Changing a minibinder against an N-acetyltransferase domain-containing protein

The target is an N-acetyltransferase domain-containing protein from Pseudomonadota: MTGIQCLITPAWTPDVAHTLHPLDDEAAFAASFALMQQLRPHLSCPERYVAQLTRQTQQGYRLLGARDAERIVGLAGYRLQENLIYGRFVYIDDLVVTPDLQRSGLGAQLLDTVRAEALRLGCDHLVLDTGLHNALAQRFYFRCGLLSRGIHFCEDLRP

Our starting binder is: SREREERARKLQLRLIDAVLDSDPSAEEVASIFEEGADDPDLVAQMALIYVNARYYKEQQASV

Predicted starting complex, target first:
């Protein structure tokens, strides 16, 4: 069993409950780099990462972090959006938990916190995408209350 | 509706759980699909889930 499956099946244990906080300044973004890199292995430069998150934040991106002492052990990056399909909604861009805590329920805690924020903001939907081959993530999202809809299409436009 | 969406979610979860955690019989798989047969979008999503979960599981077994 890998990763995300353990986030759904066992009940959370009280001794691994984590305080979740907004990460909203450059120092906090920098502290999140190592864990985000596990989700996004192509990230290679902390300074470019911090600059990009700063730009994304100016466009509605928010980053939620979980700490175990000084270590960031969970991240949820999301943005408030609006379109004709979903109305007002929150889109989850990034969701990652350190491998040693993936059986702790922290992923569900992060997602539940983002859902609660979406409800507070008056959103009609909570939306995300994951790969068709990512069966464990799909099961995690089904267990967390999401269902699968549609197929994601993309085109790489880089020169 | 909320009730239709919750049924869809539960069937999607039941299907992926069955594939990942067991070796479901053809009858169990057919029963899950039959429960959703009145919703063509759900049937399409379940077919994608089933095929990809089976592929994932087979890759894990061959390792």
């Amino acid at each position: 069993m890998t990763g995300i499956q353990c986030l759904i099946t066992p009940a959370w244990t009280p001794d691994v409950a984590h305080t979740l906080h907004p990460l909203d300044d450059e120092a906090a973004f920098a502290a999140s780099f190592a864990l985000m890199q596990q989700l996004r292995p192509h990230l290679s430069c902390p300074e470019r990462y911090v600059a990009q998150l700063t730009r994304q934040t100016q466009q509605g991106y928010r980053l939620l972090g979980a700490r175990d002492a000084e270590r960031i052990v969970g991240l949820a990056g999301y943005r408030l959006q609006e379109n004709l399909i979903y109305g007002r909604f929150v889109y989850i861009d990034d969701l990652v938990v350190t491998p040693d805590l993936q059986r702790s329920g922290l992923g569900a805690q992060l997602l539940d916190t983002v859902r609660a924020e979406a409800l507070r903001l008056g959103c009609d939907h909570l939306v995300l995408d994951t790969g068709l081959h990512n069966a464990l993530a799909q099961r995690f999202y089904f267990r967390c209350g999401l269902l699968s809809r549609g197929i994601h299409f993309c085109e790489d436009l880089r020169p | 509706s909320r009730e239709r969406e919750e049924r869809a979610r539960k069937l999607q979860l039941r299907l992926i759980d069955a594939v990942l955690d067991s070796d479901p019989s053809a009858e169990e798989v057919a029963s899950i699909f039959e429960e959703g047969a009145d919703d063509p979008d759900l049937v399409a999503q379940m077919a994608l889930i089933y095929v990809n979960a089976r592929y994932y599981k087979e890759q894990q077994a061959s390792v």

Every structure and binding effect here is predicted by computation, not measured.

1. The binder with glutamine 12 to glutamate, aspartate 21 to asparagine, glutamine 45 to glutamate and alanine 53 to proline is predicted to bind far less avidly than the start, which remains the running best. Originally, Gln12 and Gln45 hydrogen-bond to the target's Ser148 to Gly150 loop, and Asp21 pairs with target Arg139. The mutant cannot be placed reliably, so we can only suspect these altered charges, or proline disrupting the binder's third helix.

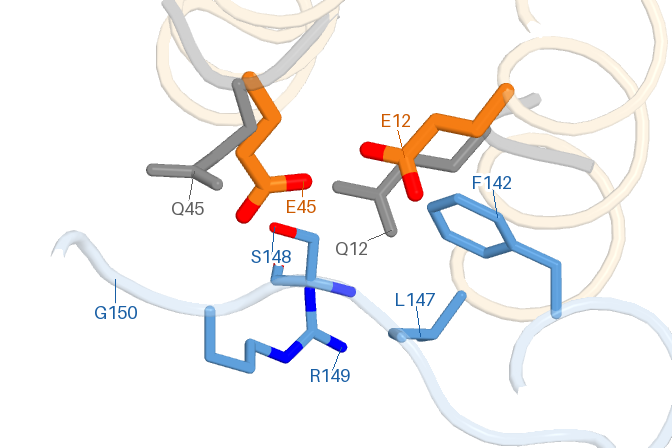
Glutamines 12 and 45 to glutamate near target Phe142, Ser148 and Gly150, with old side chains gray, new ones orange and target residues blue. Here and below, any dashes link polar atoms that lie close in one sampled model; the discussion ignores those that don't recur across predictions.

2. Given serine 22 to glycine, alanine 30 to glycine, glutamine 45 to methionine and asparagine 52 to alanine, the mutant is expected to surpass the running best, and we keep all four. Positions 22 and 30 make no lasting contact, and 52 still touches target Leu132. Met45 gives up glutamine's hydrogen bonds and lies along target Ser148, Arg149 and Gly150. A flexible nonpolar chain may suit that loop, though no change is isolated.

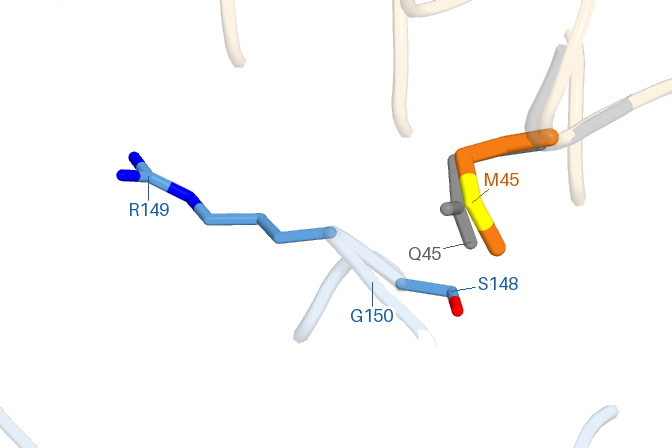
Glutamine 45 to methionine, beside target Ser148, Arg149 and Gly150.

3. Honestly, the glutamate 5 to aspartate mutant looks like an improvement in the prediction, and it becomes the running best. This first-helix residue keeps its salt bridge to target Arg149 and now also rests against Leu147. Perhaps the shorter side chain holds the same charge in a snugger fit.

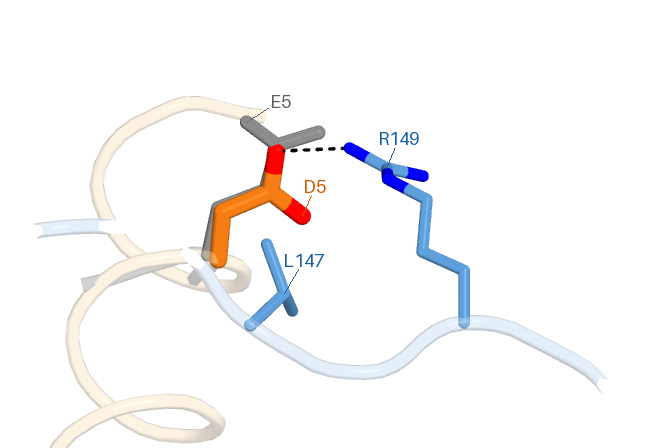
Glutamate 5 to aspartate, with target Leu147 and Arg149.

4. With leucine 13 to isoleucine, the binder is predicted to bind far less avidly than the running best. Leucine touches target Phe142 and Arg143, while isoleucine reaches only Phe142. Binder Arg9 and Gln12 also lose some packing, although Asp21 gains a salt bridge to target Arg143. Since these side chains are isomers, shape probably matters: isoleucine branches nearer the backbone.

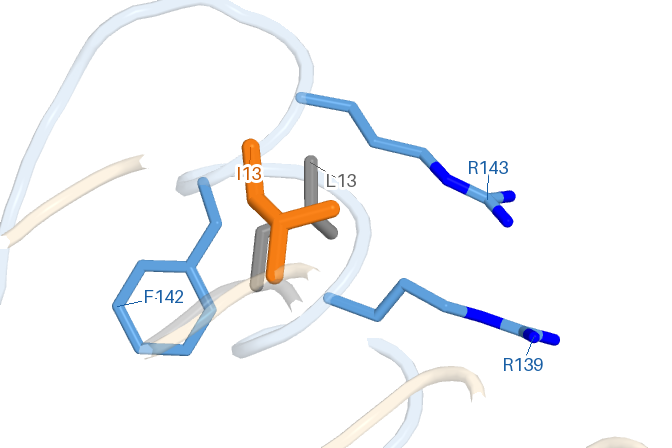
Leucine 13 to isoleucine, among target Arg139, Phe142 and Arg143.

5. Given arginine 14 to glutamate, isoleucine 16 to serine and leucine 42 to valine, the mutant is expected to fall short of the running best. Only position 16 steadily touches the target, where serine keeps Arg139 and Phe142 but loses Ala135. A hydroxyl may sit poorly beside that aromatic ring, though the other changes could also contribute.

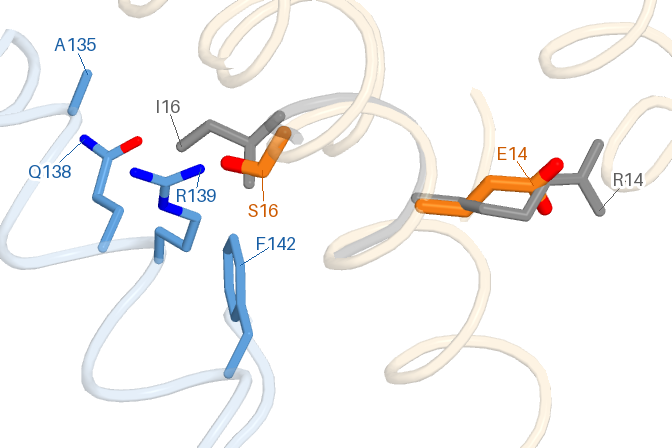
Isoleucine 16 to serine and arginine 14 to glutamate, with target Ala135, Arg139 and Phe142.

6. The mutant with arginine 9 to tryptophan, leucine 20 to isoleucine, leucine 48 to phenylalanine and alanine 52 to arginine honestly looks like a large predicted step backward. No dependable complex emerges. In the running best, Arg9 hydrogen-bonds to the backbone of target Phe142 and lies along Gly145, Leu146 and Leu147. A rigid tryptophan probably cannot copy that, but it is only one suspect.

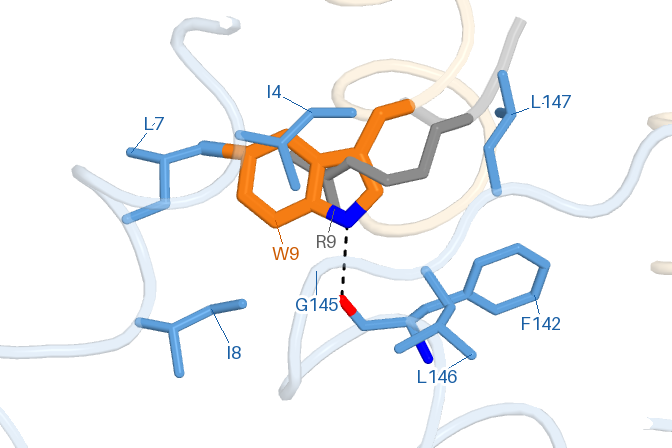
Arginine 9 to tryptophan, near target Phe142, Gly145, Leu146 and Leu147.

7. The binder with leucine 13 to aspartate and aspartate 21 to asparagine should, by prediction, bind far less avidly than the running best. Its placement is uncertain, so we reason from the old contacts. A charge replaces the leucine against target Phe142, and a neutral amide replaces a partner of target Arg139. Either could be costly.

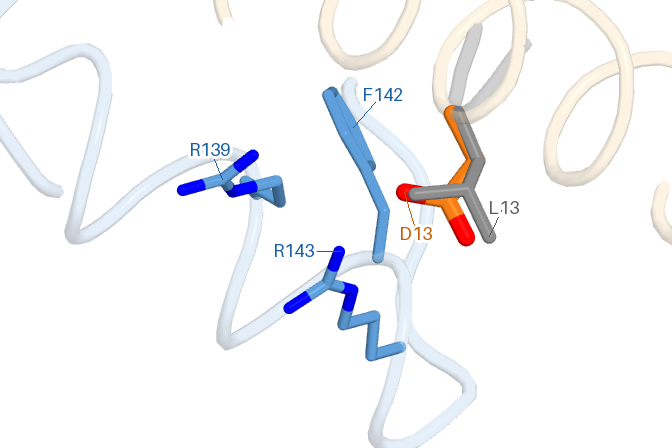
Leucine 13 to aspartate, overlaid on the earlier design's pose, with target Arg139, Phe142 and Arg143.

8. Given isoleucine 16 to alanine, alanine 26 to proline and valine 63 to glutamine, the mutant is expected to outdo the running best, and all three carry forward. Positions 26 and 63 have no stable contacts. Ala16 keeps only target Phe142, while binder Leu20 gains target Leu136 and binder Ala52 gains target His133. Binder Tyr56 loses target Ala135. Alanine, small like serine but nonpolar and helix-friendly, may let the helices settle differently, although we cannot credit it alone.

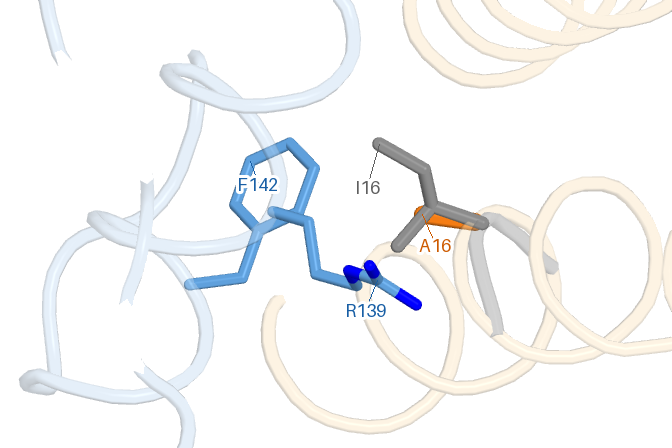
Isoleucine 16 to alanine, with the old binder overlaid on the new pose, beside target Arg139 and Phe142.

9. Honestly, the mutant with aspartate 5 to methionine, alanine 8 to valine, leucine 13 to proline and alanine 52 to valine looks like a major predicted setback. It finds no convincing position on the target. Methionine cannot form the salt bridge to target Arg149, and proline probably distorts the first helix just where it meets target Phe142.

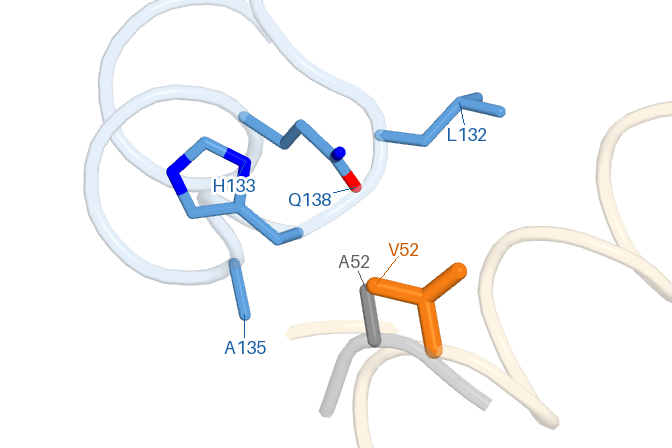
Alanine 52 to valine, near target Leu132, His133 and Ala135.

10. With arginine 9 to leucine, aspartate 21 to lysine and tyrosine 56 to leucine, the binder is predicted to bind much less avidly than the running best. The new contacts are unresolved. Still, leucine's side chain cannot donate Arg9's hydrogen bond, and lysine puts a positive charge where Asp21 pairs with target Arg139 and Arg143, plausibly causing repulsion.

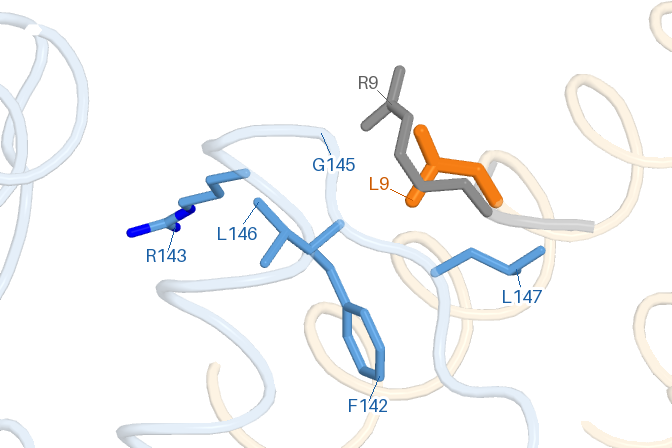
Arginine 9 to leucine, with target Phe142, Gly145, Leu146 and Leu147.

11. Given aspartate 17 to tyrosine, the mutant is expected to fall far short of the running best. Asp17 forms salt bridges with target Arg139 and Arg143, and this change alone leaves no trustworthy complex. The likely lesson is that those arginines want a compact acid, which a bulky neutral ring cannot replace.

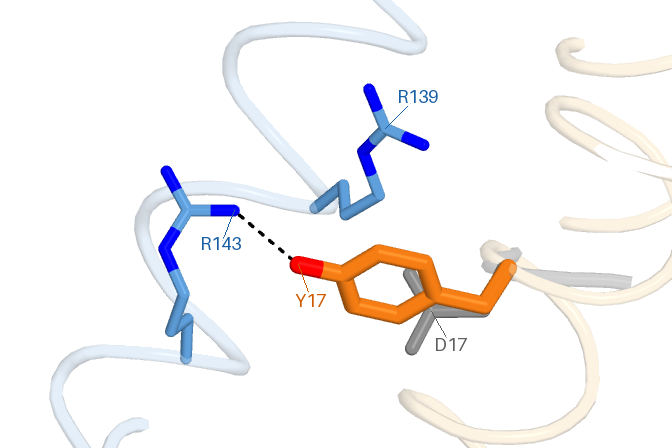
Aspartate 17 to tyrosine, beside target Arg139 and Arg143.

12. The mutant with glutamine 12 to asparagine, leucine 13 to phenylalanine and leucine 48 to valine frankly looks like a big step backward in the prediction. It has no reliable placement. Shorter side chains at 12 and 48 may miss target Ser148 and Ile151, respectively, while a ring at 13 may crowd target Phe142.

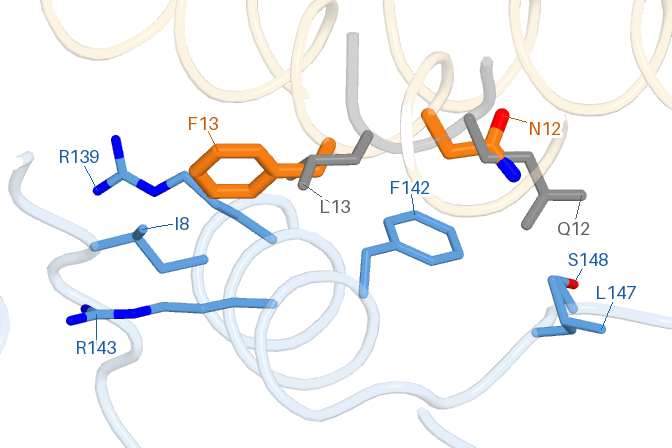
Leucine 13 to phenylalanine and glutamine 12 to asparagine, near target Phe142, Arg143 and Ser148.

13. The binder with glutamine 12 to tyrosine, methionine 45 to arginine and alanine 52 to leucine is predicted to bind far less avidly than the running best. How it would sit is unclear. Tyrosine may forfeit the hydrogen bond to target Ser148's backbone, arginine may repel target Arg149, and leucine may crowd target His133 and Ala135.

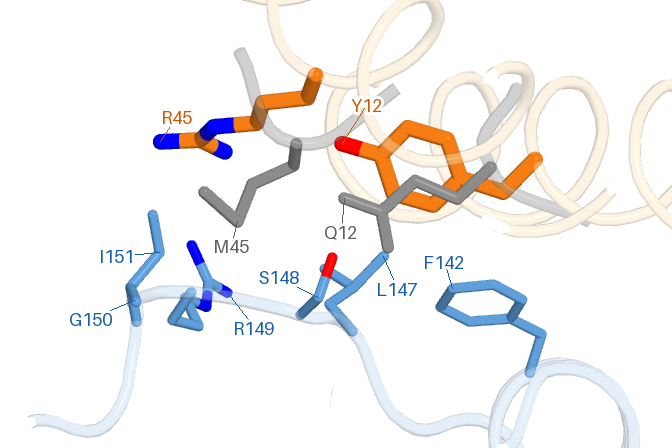
Glutamine 12 to tyrosine and methionine 45 to arginine, with target Phe142, Ser148 and Arg149.

14. Given aspartate 5 to glutamate and aspartate 17 to asparagine, the mutant is expected to trail the running best by a wide margin. No credible complex forms. Earlier designs dock with Glu5 paired to target Arg149, so suspicion falls mainly on Asn17, which offers target Arg139 and Arg143 aspartate's size without its charge.

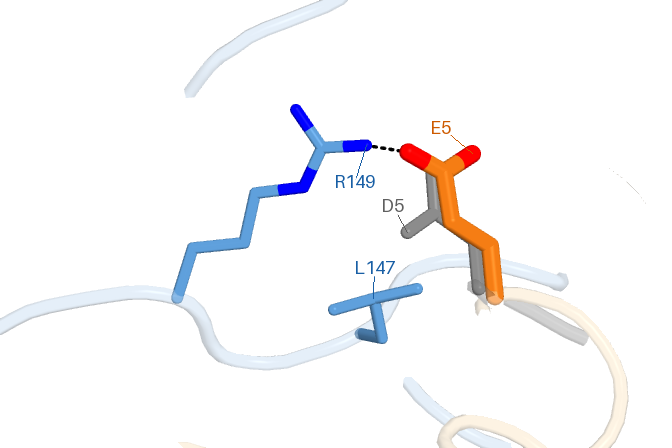
Aspartate 5 to glutamate, beside target Leu147 and Arg149.

15. Honestly, the mutant with aspartate 5 to valine, aspartate 17 to leucine, leucine 20 to threonine and leucine 48 to isoleucine looks like a large predicted loss. We have no dependable new contacts to inspect. Removing acids that pair with target Arg149, Arg139 and Arg143 probably hurts, and threonine may cover target Ala135 and Leu136 less well than leucine.

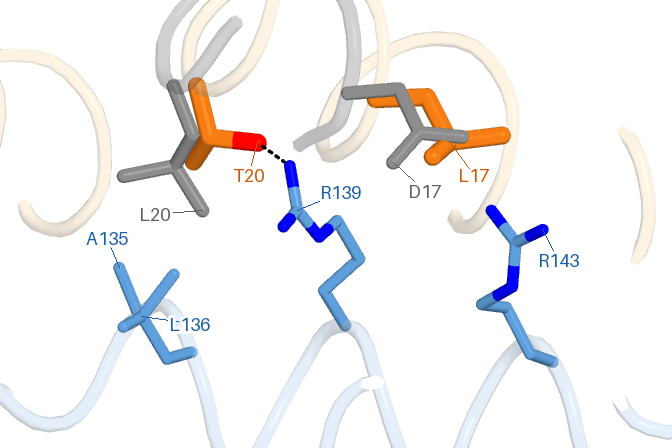
Leucine 20 to threonine and aspartate 17 to leucine, near target Ala135, Leu136, Arg139 and Arg143.

16. With leucine 13 to methionine, aspartate 17 to glutamate and leucine 20 to alanine, the binder is predicted to bind much less avidly than the running best. Every charge survives, yet its position becomes uncertain. Glutamate may overreach the target's arginines, methionine may fit differently against its Phe142, and alanine may leave its Leu136 uncovered.

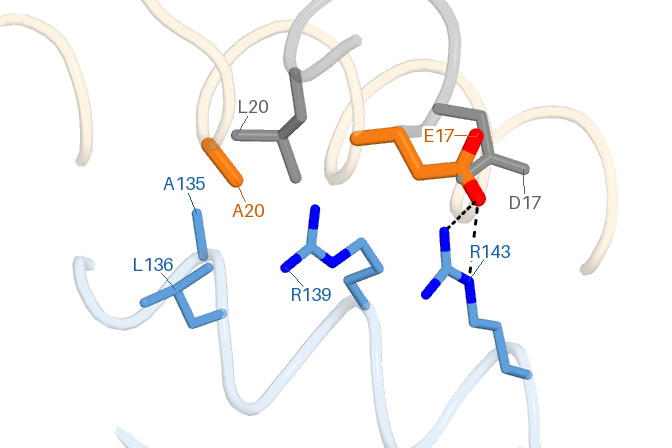
Leucine 20 to alanine and aspartate 17 to glutamate, with target Ala135, Leu136, Arg139 and Arg143.

17. Given glycine 36 to alanine and tyrosine 56 to glutamate, the mutant is expected to surpass the running best, and we keep both. Position 36 makes no lasting contact, and 56 touches target Leu136 before and after, so the contacts do not explain the gain. Alanine might steady the second helix, or glutamate might complement this arginine-rich target surface.

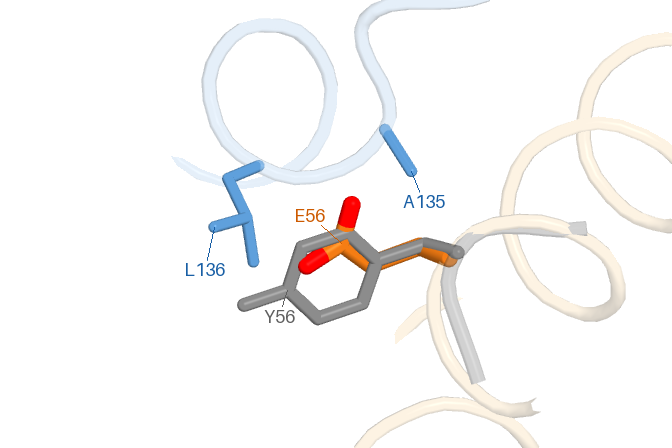
Tyrosine 56 to glutamate, beside target Ala135 and Leu136.

The overall best combines mutants 2, 3, 8 and 17, and is predicted to bind far better than the start, with a confidently modelled interface: SRERDERARKLQLRLADAVLDGDPSPEEVGSIFEEAADDPDLVAMMALIYVAARYEKEQQASQ

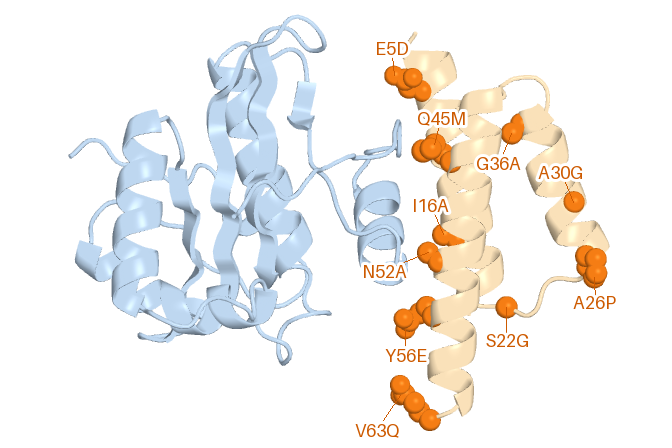
The whole final complex, with the target pale blue, the binder pale orange and side chains that differ from the start as orange spheres.

So what does this target want? Along the binder's first helix, the predictions favor aspartates facing the target's arginines: Asp5 for Arg149, Asp17 for Arg139 and Arg143, and Asp21 for Arg139. They favor surrounding target Phe142 with binder Leu13, a small nonpolar Ala16 and the never-varied Ile49, while binder Arg9 and Gln12 hydrogen-bond to the target's backbone. Binder Leu20 covers target Ala135 and Leu136.

On the third helix, the favored design lays Met45 along the target's Ser148 to Gly150 loop, Leu48 on its Ile151, a small Ala52 by its His133, and Glu56 by its Leu136.

Only binder positions 5, 13 and 17 are tested alone, so the firmest predictions argue against lengthening Asp5, swapping Leu13 for isoleucine, or putting tyrosine at 17. More tentatively, they warn against neutralizing the acids, facing the target's arginines with positive charges, adding bulk at 52, and putting proline inside the contacting helices.